Researcher: The target is a bacterial DUF3303 domain-containing protein: MKFMLSWRLHQEKRQAALKGFSEMTAADDAADMGDNIRLIGRWHDVAGGTGVAIFESDDAIAISKWALNWIPVLDAVVTPVLDDEETRALGKTRS

The starting design is a 63-residue minibinder: DAVLRRIFKRAILAVIALTTDPEDLDRALAEMREVFDDFRRSGGSEDEYRRALDDIIEGVRRR

Structure prediction before any mutation:
């Protein structure tokens, strides 16, 4: 099942978070997400202090733990989403 | 190793949460990188690695 994590960095943490994120690698991210979250893509609005991550998971506890690691420095919302193929398939099943 | 990298990321997040001072942040990040690299090179105990990172975090908190 696909989700979008949308975040907004706390105002005073925006520069520190960018610096700290620059010290992390993709391997570090994978270790933190564990086996139950698969990142599809992540985009940063650096100037706005916001961003979105698209990922797959079927483990609500794993998603919550991953988001909780970041809440000292940001507010996050997790929203279920569909890709184009999934959306088209859903639309075809409706009369 | 997944455990080492998870501990490293959590330490970075802790420091980001504690300070907005760029000089304190730069110092802490550089020290954490050295601890991470030394541990991977020498193969020290995980407890020593955690303690070394916790000492860096505590130094930032006292600022």
């Amino acid at each position: 099942m696909k989700f979008m994590l949308s975040w907004r960095l706390h105002q005073e943490k925006r520069q520190a978070a960018l610096k700290g994120f620059s010290e992390m690698t993709a391997a570090d991210d994978a270790a933190d997400m564990g086996d139950n979250i698969r990142l599809i893509g992540r985009w940063h609005d650096v100037a706005g202090g916001t961003g979105v991550a698209i990922f797959e998971s079927d483990d609500a506890i794993a998603i919550s733990k991953w988001a909780l690691n970041w809440i000292p420095v940001l507010d996050a919302v997790v929203t279920p989403v569909l890709d184009d193929e999934e959306t088209r398939a859903l639309g075809k099943t409706r009369s | 190793d997944a455990v080492l990298r998870r501990i490293f990321k959590r330490a970075i997040l802790a420091v980001i949460a504690l300070t907005t001072d760029p000089e304190d942040l730069d110092r802490a990040l550089a020290e954490m990188r050295e601890v991470f690299d030394d541990f991977r090179r020498s193969g020290g105990s995980e407890d020593e690695y955690r303690r070394a990172l916790d000492d860096i975090i505590e130094g930032v908190r006292r600022r």

What is the site like?

Modeller: It is mostly helical, mixing charged target residues such as K13, K19, E23 and D28 with small or hydrophobic ones such as A16, G20, M24 and W70. Every structure and every effect on binding here is computed rather than measured.

Researcher: How does F to H at position 8, in the binder's first helix, alter recognition of the target?

Modeller: The starting design has no reliable pose, so F8's partners are unknown. Predicted recognition is about unchanged, and the candidate is also unplaced. The start remains the parent, the design each replacement is made on.

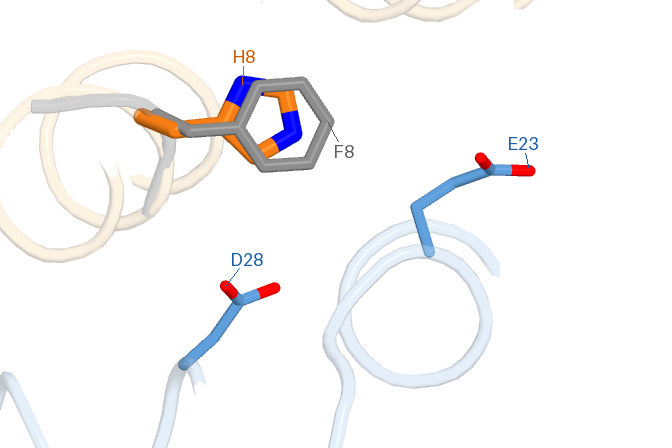
F to H at position 8, with the old side chain gray, the new one orange, and target E23 and D28 blue. Here and below, any dashes link polar atoms that lie close in one sampled model; the text counts only contacts that most of the models share.

Researcher: Does R to S at position 33, in the second helix, enhance predicted binding?

Modeller: No, it is expected to reduce binding. Neither design docks convincingly, so contacts cannot say why.

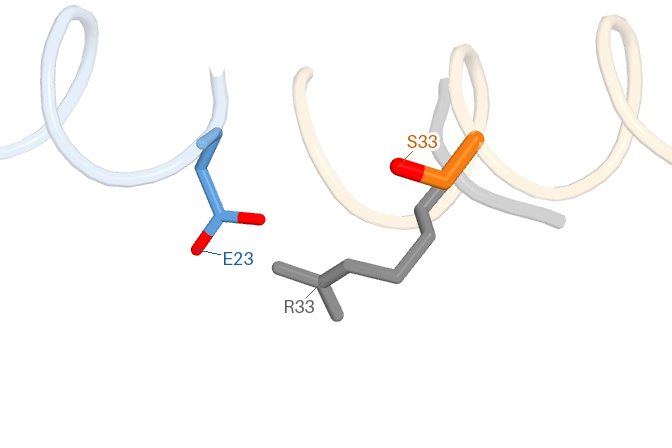
R to S at position 33, with target E23.

Researcher: Might A to W at position 17, in the first helix, be expected to weaken binding?

Modeller: Yes, poorer binding is expected. Again there is no dependable pose to explain it.

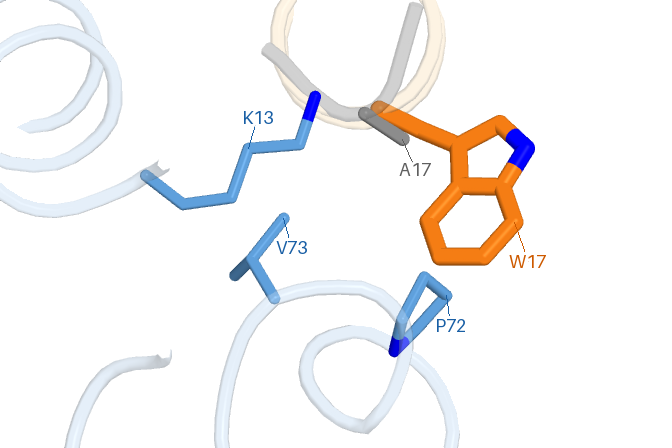
A to W at position 17, with target K13, P72 and V73.

Researcher: True or false: R to H at position 5, in the first helix, strengthens predicted binding.

Modeller: True, predicted binding improves, and this candidate becomes the parent. A definite pose emerges, with H5 lying against target A27 and D28 and hydrogen bonding to D28. The compact ring may suit that surface better than a long arginine.

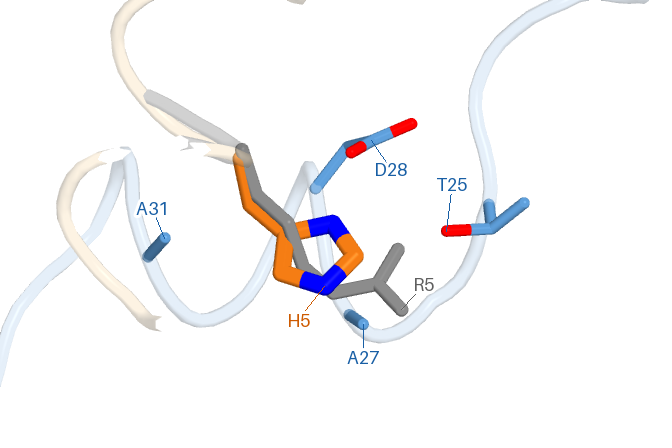
R to H at position 5, with target T25, A27, D28 and A31.

Researcher: How does I to A at position 12 alter recognition?

Modeller: I12, in the first helix, covers target G20, E23 and M24. With alanine, predicted recognition worsens and the pose becomes uncertain. A methyl group probably cannot fill the space over the target's glycine.

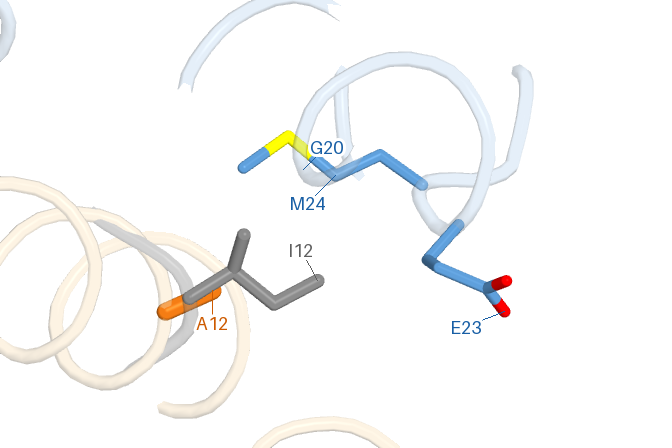
I to A at position 12, with target G20, E23 and M24.

Researcher: Does K to R at position 9 enhance predicted binding?

Modeller: From the first helix, K9 touches target M24, D28, D32 and W70, and forms salt bridges with D29 and D32. Arginine reduces predicted binding and leaves no clear pose. The charge is preserved, so its bulkier tip may be the difficulty.

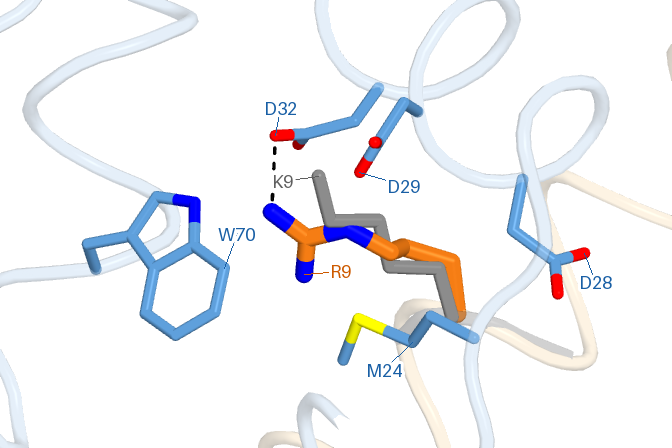
K to R at position 9, with target M24, D28, D29, D32 and W70.

Researcher: Might L to A at position 29 be expected to weaken binding?

Modeller: L29, in the second helix, rests on target K19, G20 and E23. Yes, poorer binding is expected. The placement turns doubtful, plausibly because alanine buries less surface.

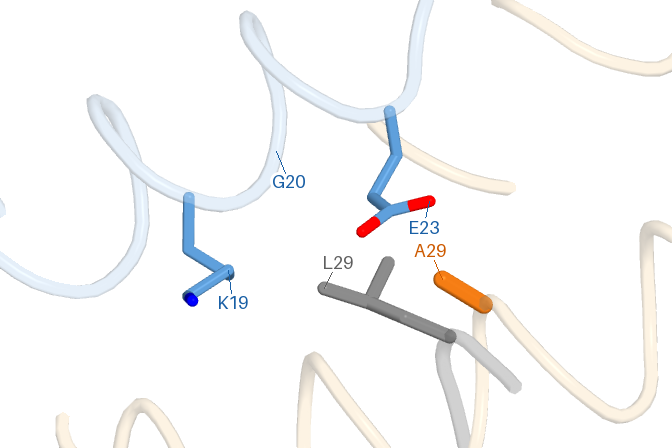
L to A at position 29, with target K19, G20 and E23.

Researcher: True or false: I to L at position 16 strengthens predicted binding.

Modeller: I16, in the first helix, meets target A16, A17 and V73, and its backbone hydrogen bonds to target K13. False; modelled binding gets weaker, with no settled pose. The two side chains are isomers, which suggests that branching matters.

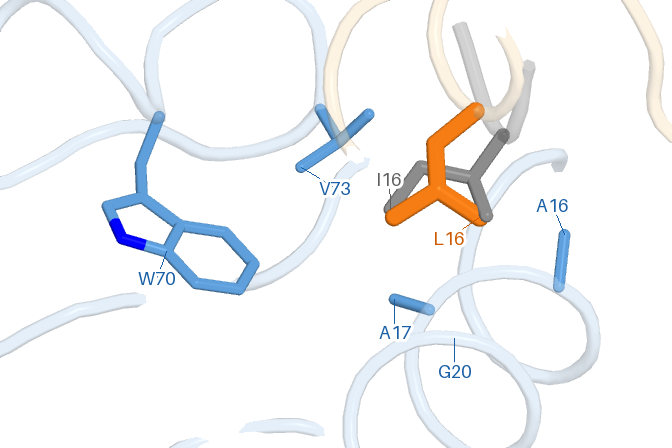
I to L at position 16, with target A16, A17, G20, W70 and V73.

Researcher: How does A to L at position 17 alter recognition?

Modeller: The backbone of binder A17 hydrogen bonds to target K13. Predicted recognition worsens, and the pose is unresolved. Tryptophan also fares worse here, so room may be limited.

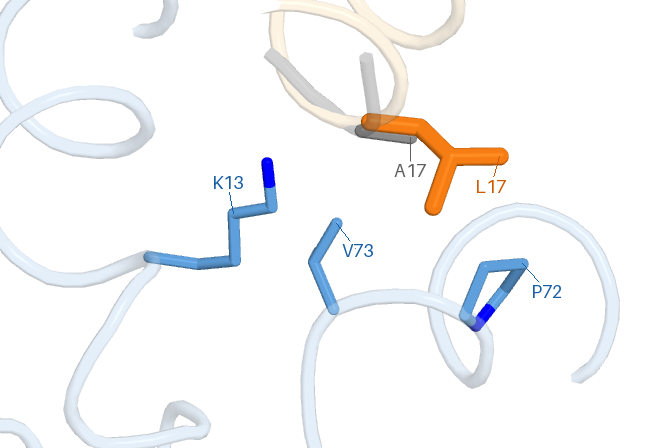
A to L at position 17, with target K13, P72 and V73.

Researcher: Does F to I at position 8 enhance predicted binding?

Modeller: F8 only grazes target E23 and D28. No, computed binding is essentially unaltered, and the parent stays. I8 brushes target D28 while other contacts shuffle, including binder R33's salt bridge, which moves from target E23 to D28. With histidine also neutral, this position seems peripheral.

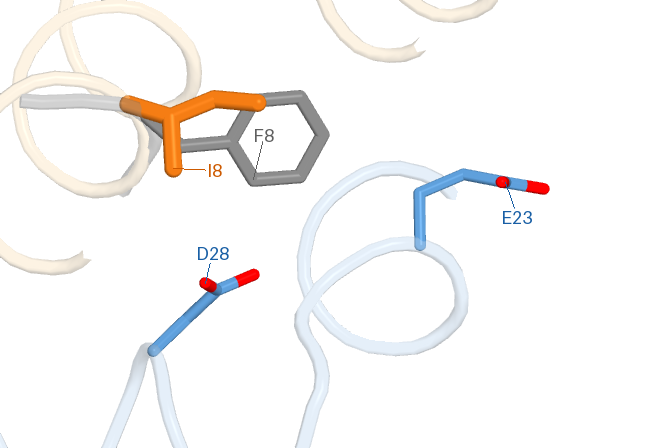
F to I at position 8, with target E23 and D28.

Researcher: Might R to N at position 33 be expected to weaken binding?

Modeller: R33 forms a salt bridge with target E23 and hydrogen bonds to its backbone. Yes, poorer binding is expected. No reliable pose remains, perhaps because asparagine lacks arginine's reach and charged tip.

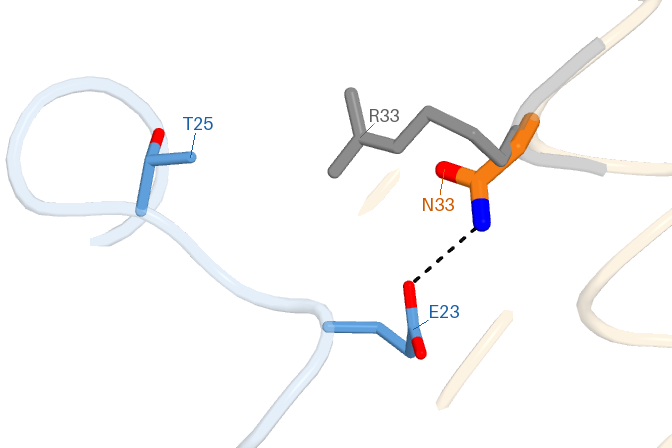
R to N at position 33, with target E23 and T25.

Researcher: True or false: K to A at position 9 strengthens predicted binding.

Modeller: K9 lies against target M24, D28 and W70 and pairs with D29 and D32. True, predicted binding improves greatly, making this the parent. A9 lightly touches target M24, D28 and D32, and binder F8 settles against D28, though binder L13 leaves target M24 and binder R33 loses its bridge to target E23. Accommodating lysine may cost more than its salt bridges repay.

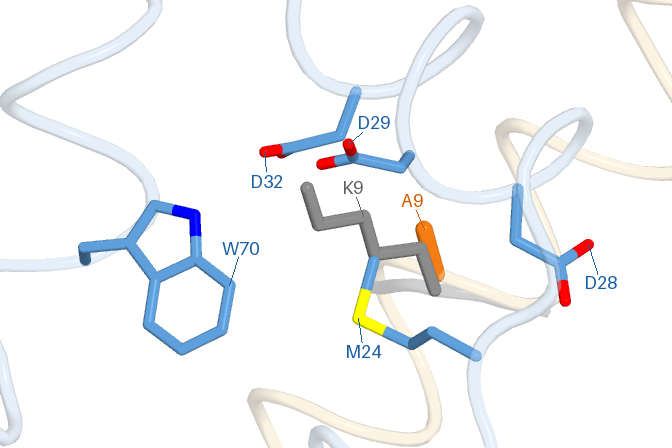
K to A at position 9, with target M24, D28, D29, D32 and W70.

Researcher: How does L to R at position 25 alter recognition?

Modeller: L25, in the second helix, sits against target A16 and K19. Predicted recognition worsens sharply, with no trustworthy pose. Arginine probably spoils hydrophobic packing and repels the target's lysine.

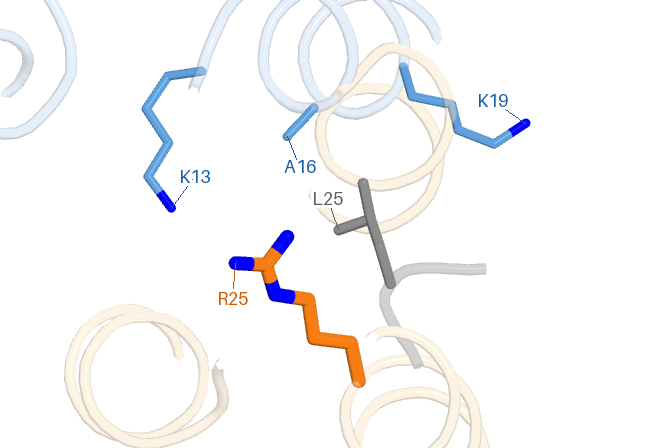
L to R at position 25, overlaid on the parent's pose, with target K13, A16 and K19.

Researcher: Does L to E at position 29 enhance predicted binding?

Modeller: L29 still covers target K19, G20 and E23. No, glutamate greatly reduces predicted binding, and the pose is uncertain. Burying a negative charge beside target E23 is probably costly.

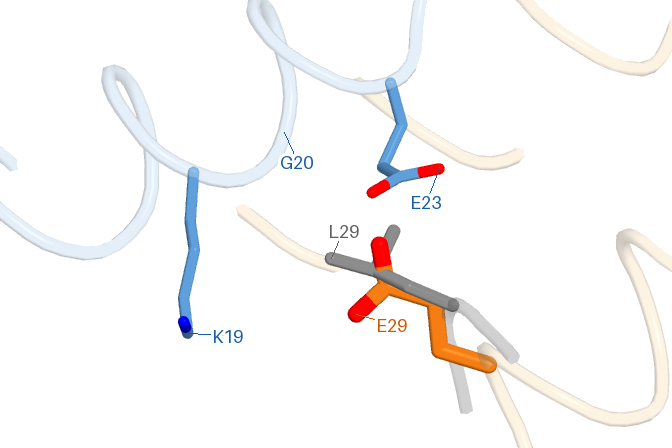
L to E at position 29, overlaid on the parent's pose, with target K19, G20 and E23.

Researcher: Might I to R at position 12 be expected to weaken binding?

Modeller: I12 contacts target G20, E23 and M24. Yes, far poorer binding is expected, without a clear placement. Taken with alanine's result, this suggests a need for nonpolar bulk.

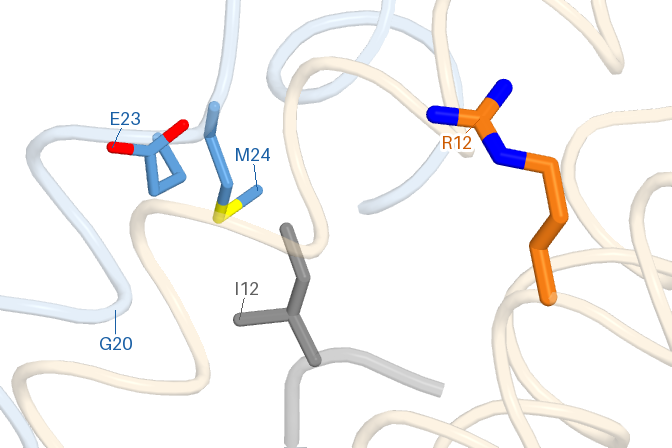
I to R at position 12, overlaid on the parent's pose, with target G20, E23 and M24.

Researcher: True or false: I to L at position 16 strengthens predicted binding now that the parent carries A9.

Modeller: Here I16 touches target A16, A17, G20 and V73, with its backbone bonded to K13. False; modelled binding gets much weaker. The pose shifts and L16 finds no steady partner. Binder R10, I12 and D26 lose their links to target N69, M24 and K19, respectively. Isoleucine's shape may help seat the whole binder.

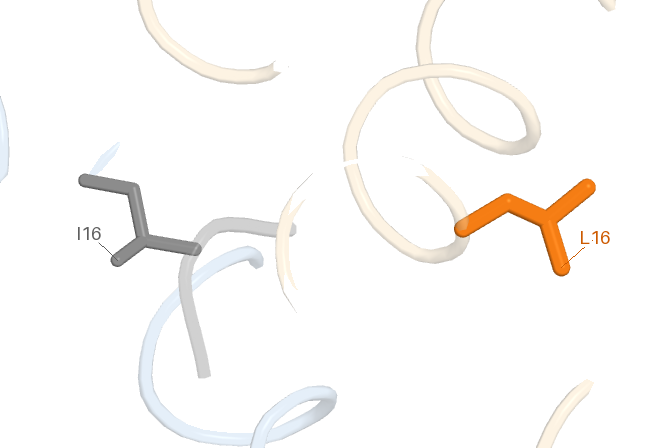
I to L at position 16, with the parent overlaid on the new pose and no target residue close enough to draw.

Researcher: How does L to F at position 29 alter recognition?

Modeller: L29 spans target K19, G20 and E23. Predicted recognition improves, and this candidate becomes the parent. F29 keeps those partners, and its flat ring may cover the glycine more fully. Binder A17 gains target P72, binder T20 touches target K13, and binder R33 regains its bridge to target E23. Meanwhile binder I16 leaves target G20, and binder T19 loses a backbone hydrogen bond to target K13.

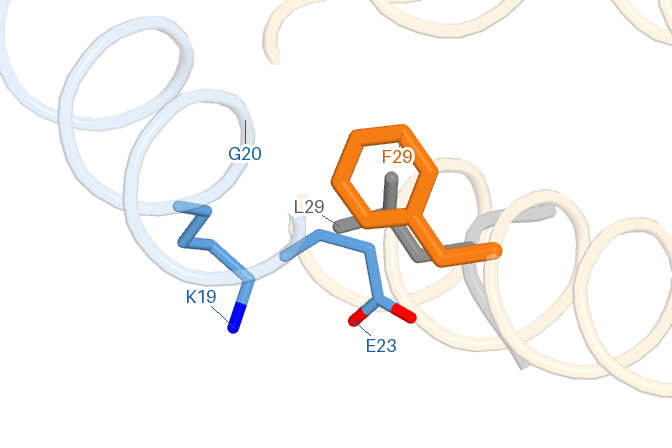
L to F at position 29, with target K19, G20 and E23.

Researcher: Does R to K at position 33 enhance predicted binding?

Modeller: R33 now bridges target E23 and D28 and hydrogen bonds to E23's backbone. No, lysine reduces predicted binding. K33 holds no steady contact, and binder A17 loses target P72. Charge alone seems insufficient, probably because arginine's broad guanidinium group can engage several partners.

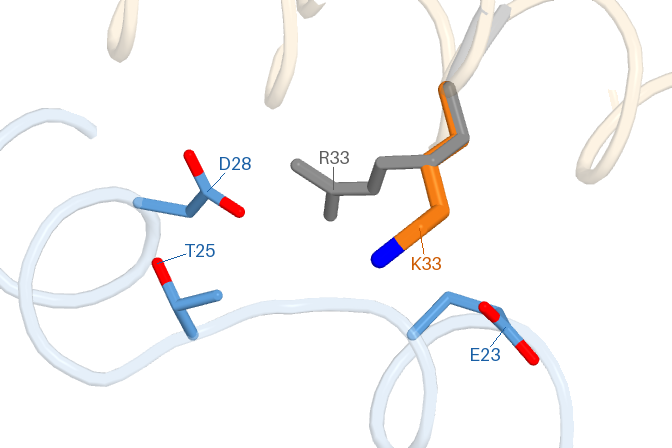
R to K at position 33, with target E23, T25 and D28.

Researcher: Which design comes out best overall?

Modeller: The one carrying H5, A9 and F29, which has a confident modelled interface and is predicted to bind far better than the start: DAVLHRIFARAILAVIALTTDPEDLDRAFAEMREVFDDFRRSGGSEDEYRRALDDIIEGVRRR

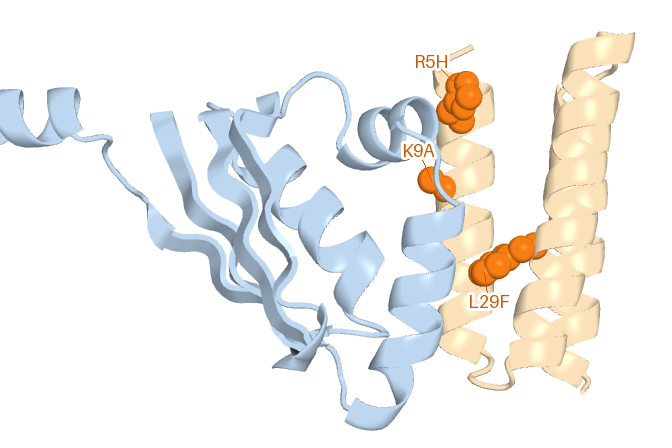
The final complex, with the target pale blue, the binder pale orange, and side chains that differ from the start as orange spheres.

Researcher: What does this target want from a binder?

Modeller: The predictions favor a hydrophobic core over the target's stretch from A16 to M24, made of binder I12, I16, L25 and an aromatic F29. Around it they favor histidine at binder position 5, hydrogen bonding to target D28, and arginine at 33, pairing with target E23 and D28. Binder positions 9 and 17 do best with a small alanine, while 8 tolerates both replacements tried.

They disfavor charging the core, trimming it to alanine, using leucine at 16, adding bulk at 9 or 17, and exchanging the arginine at 33, even for lysine.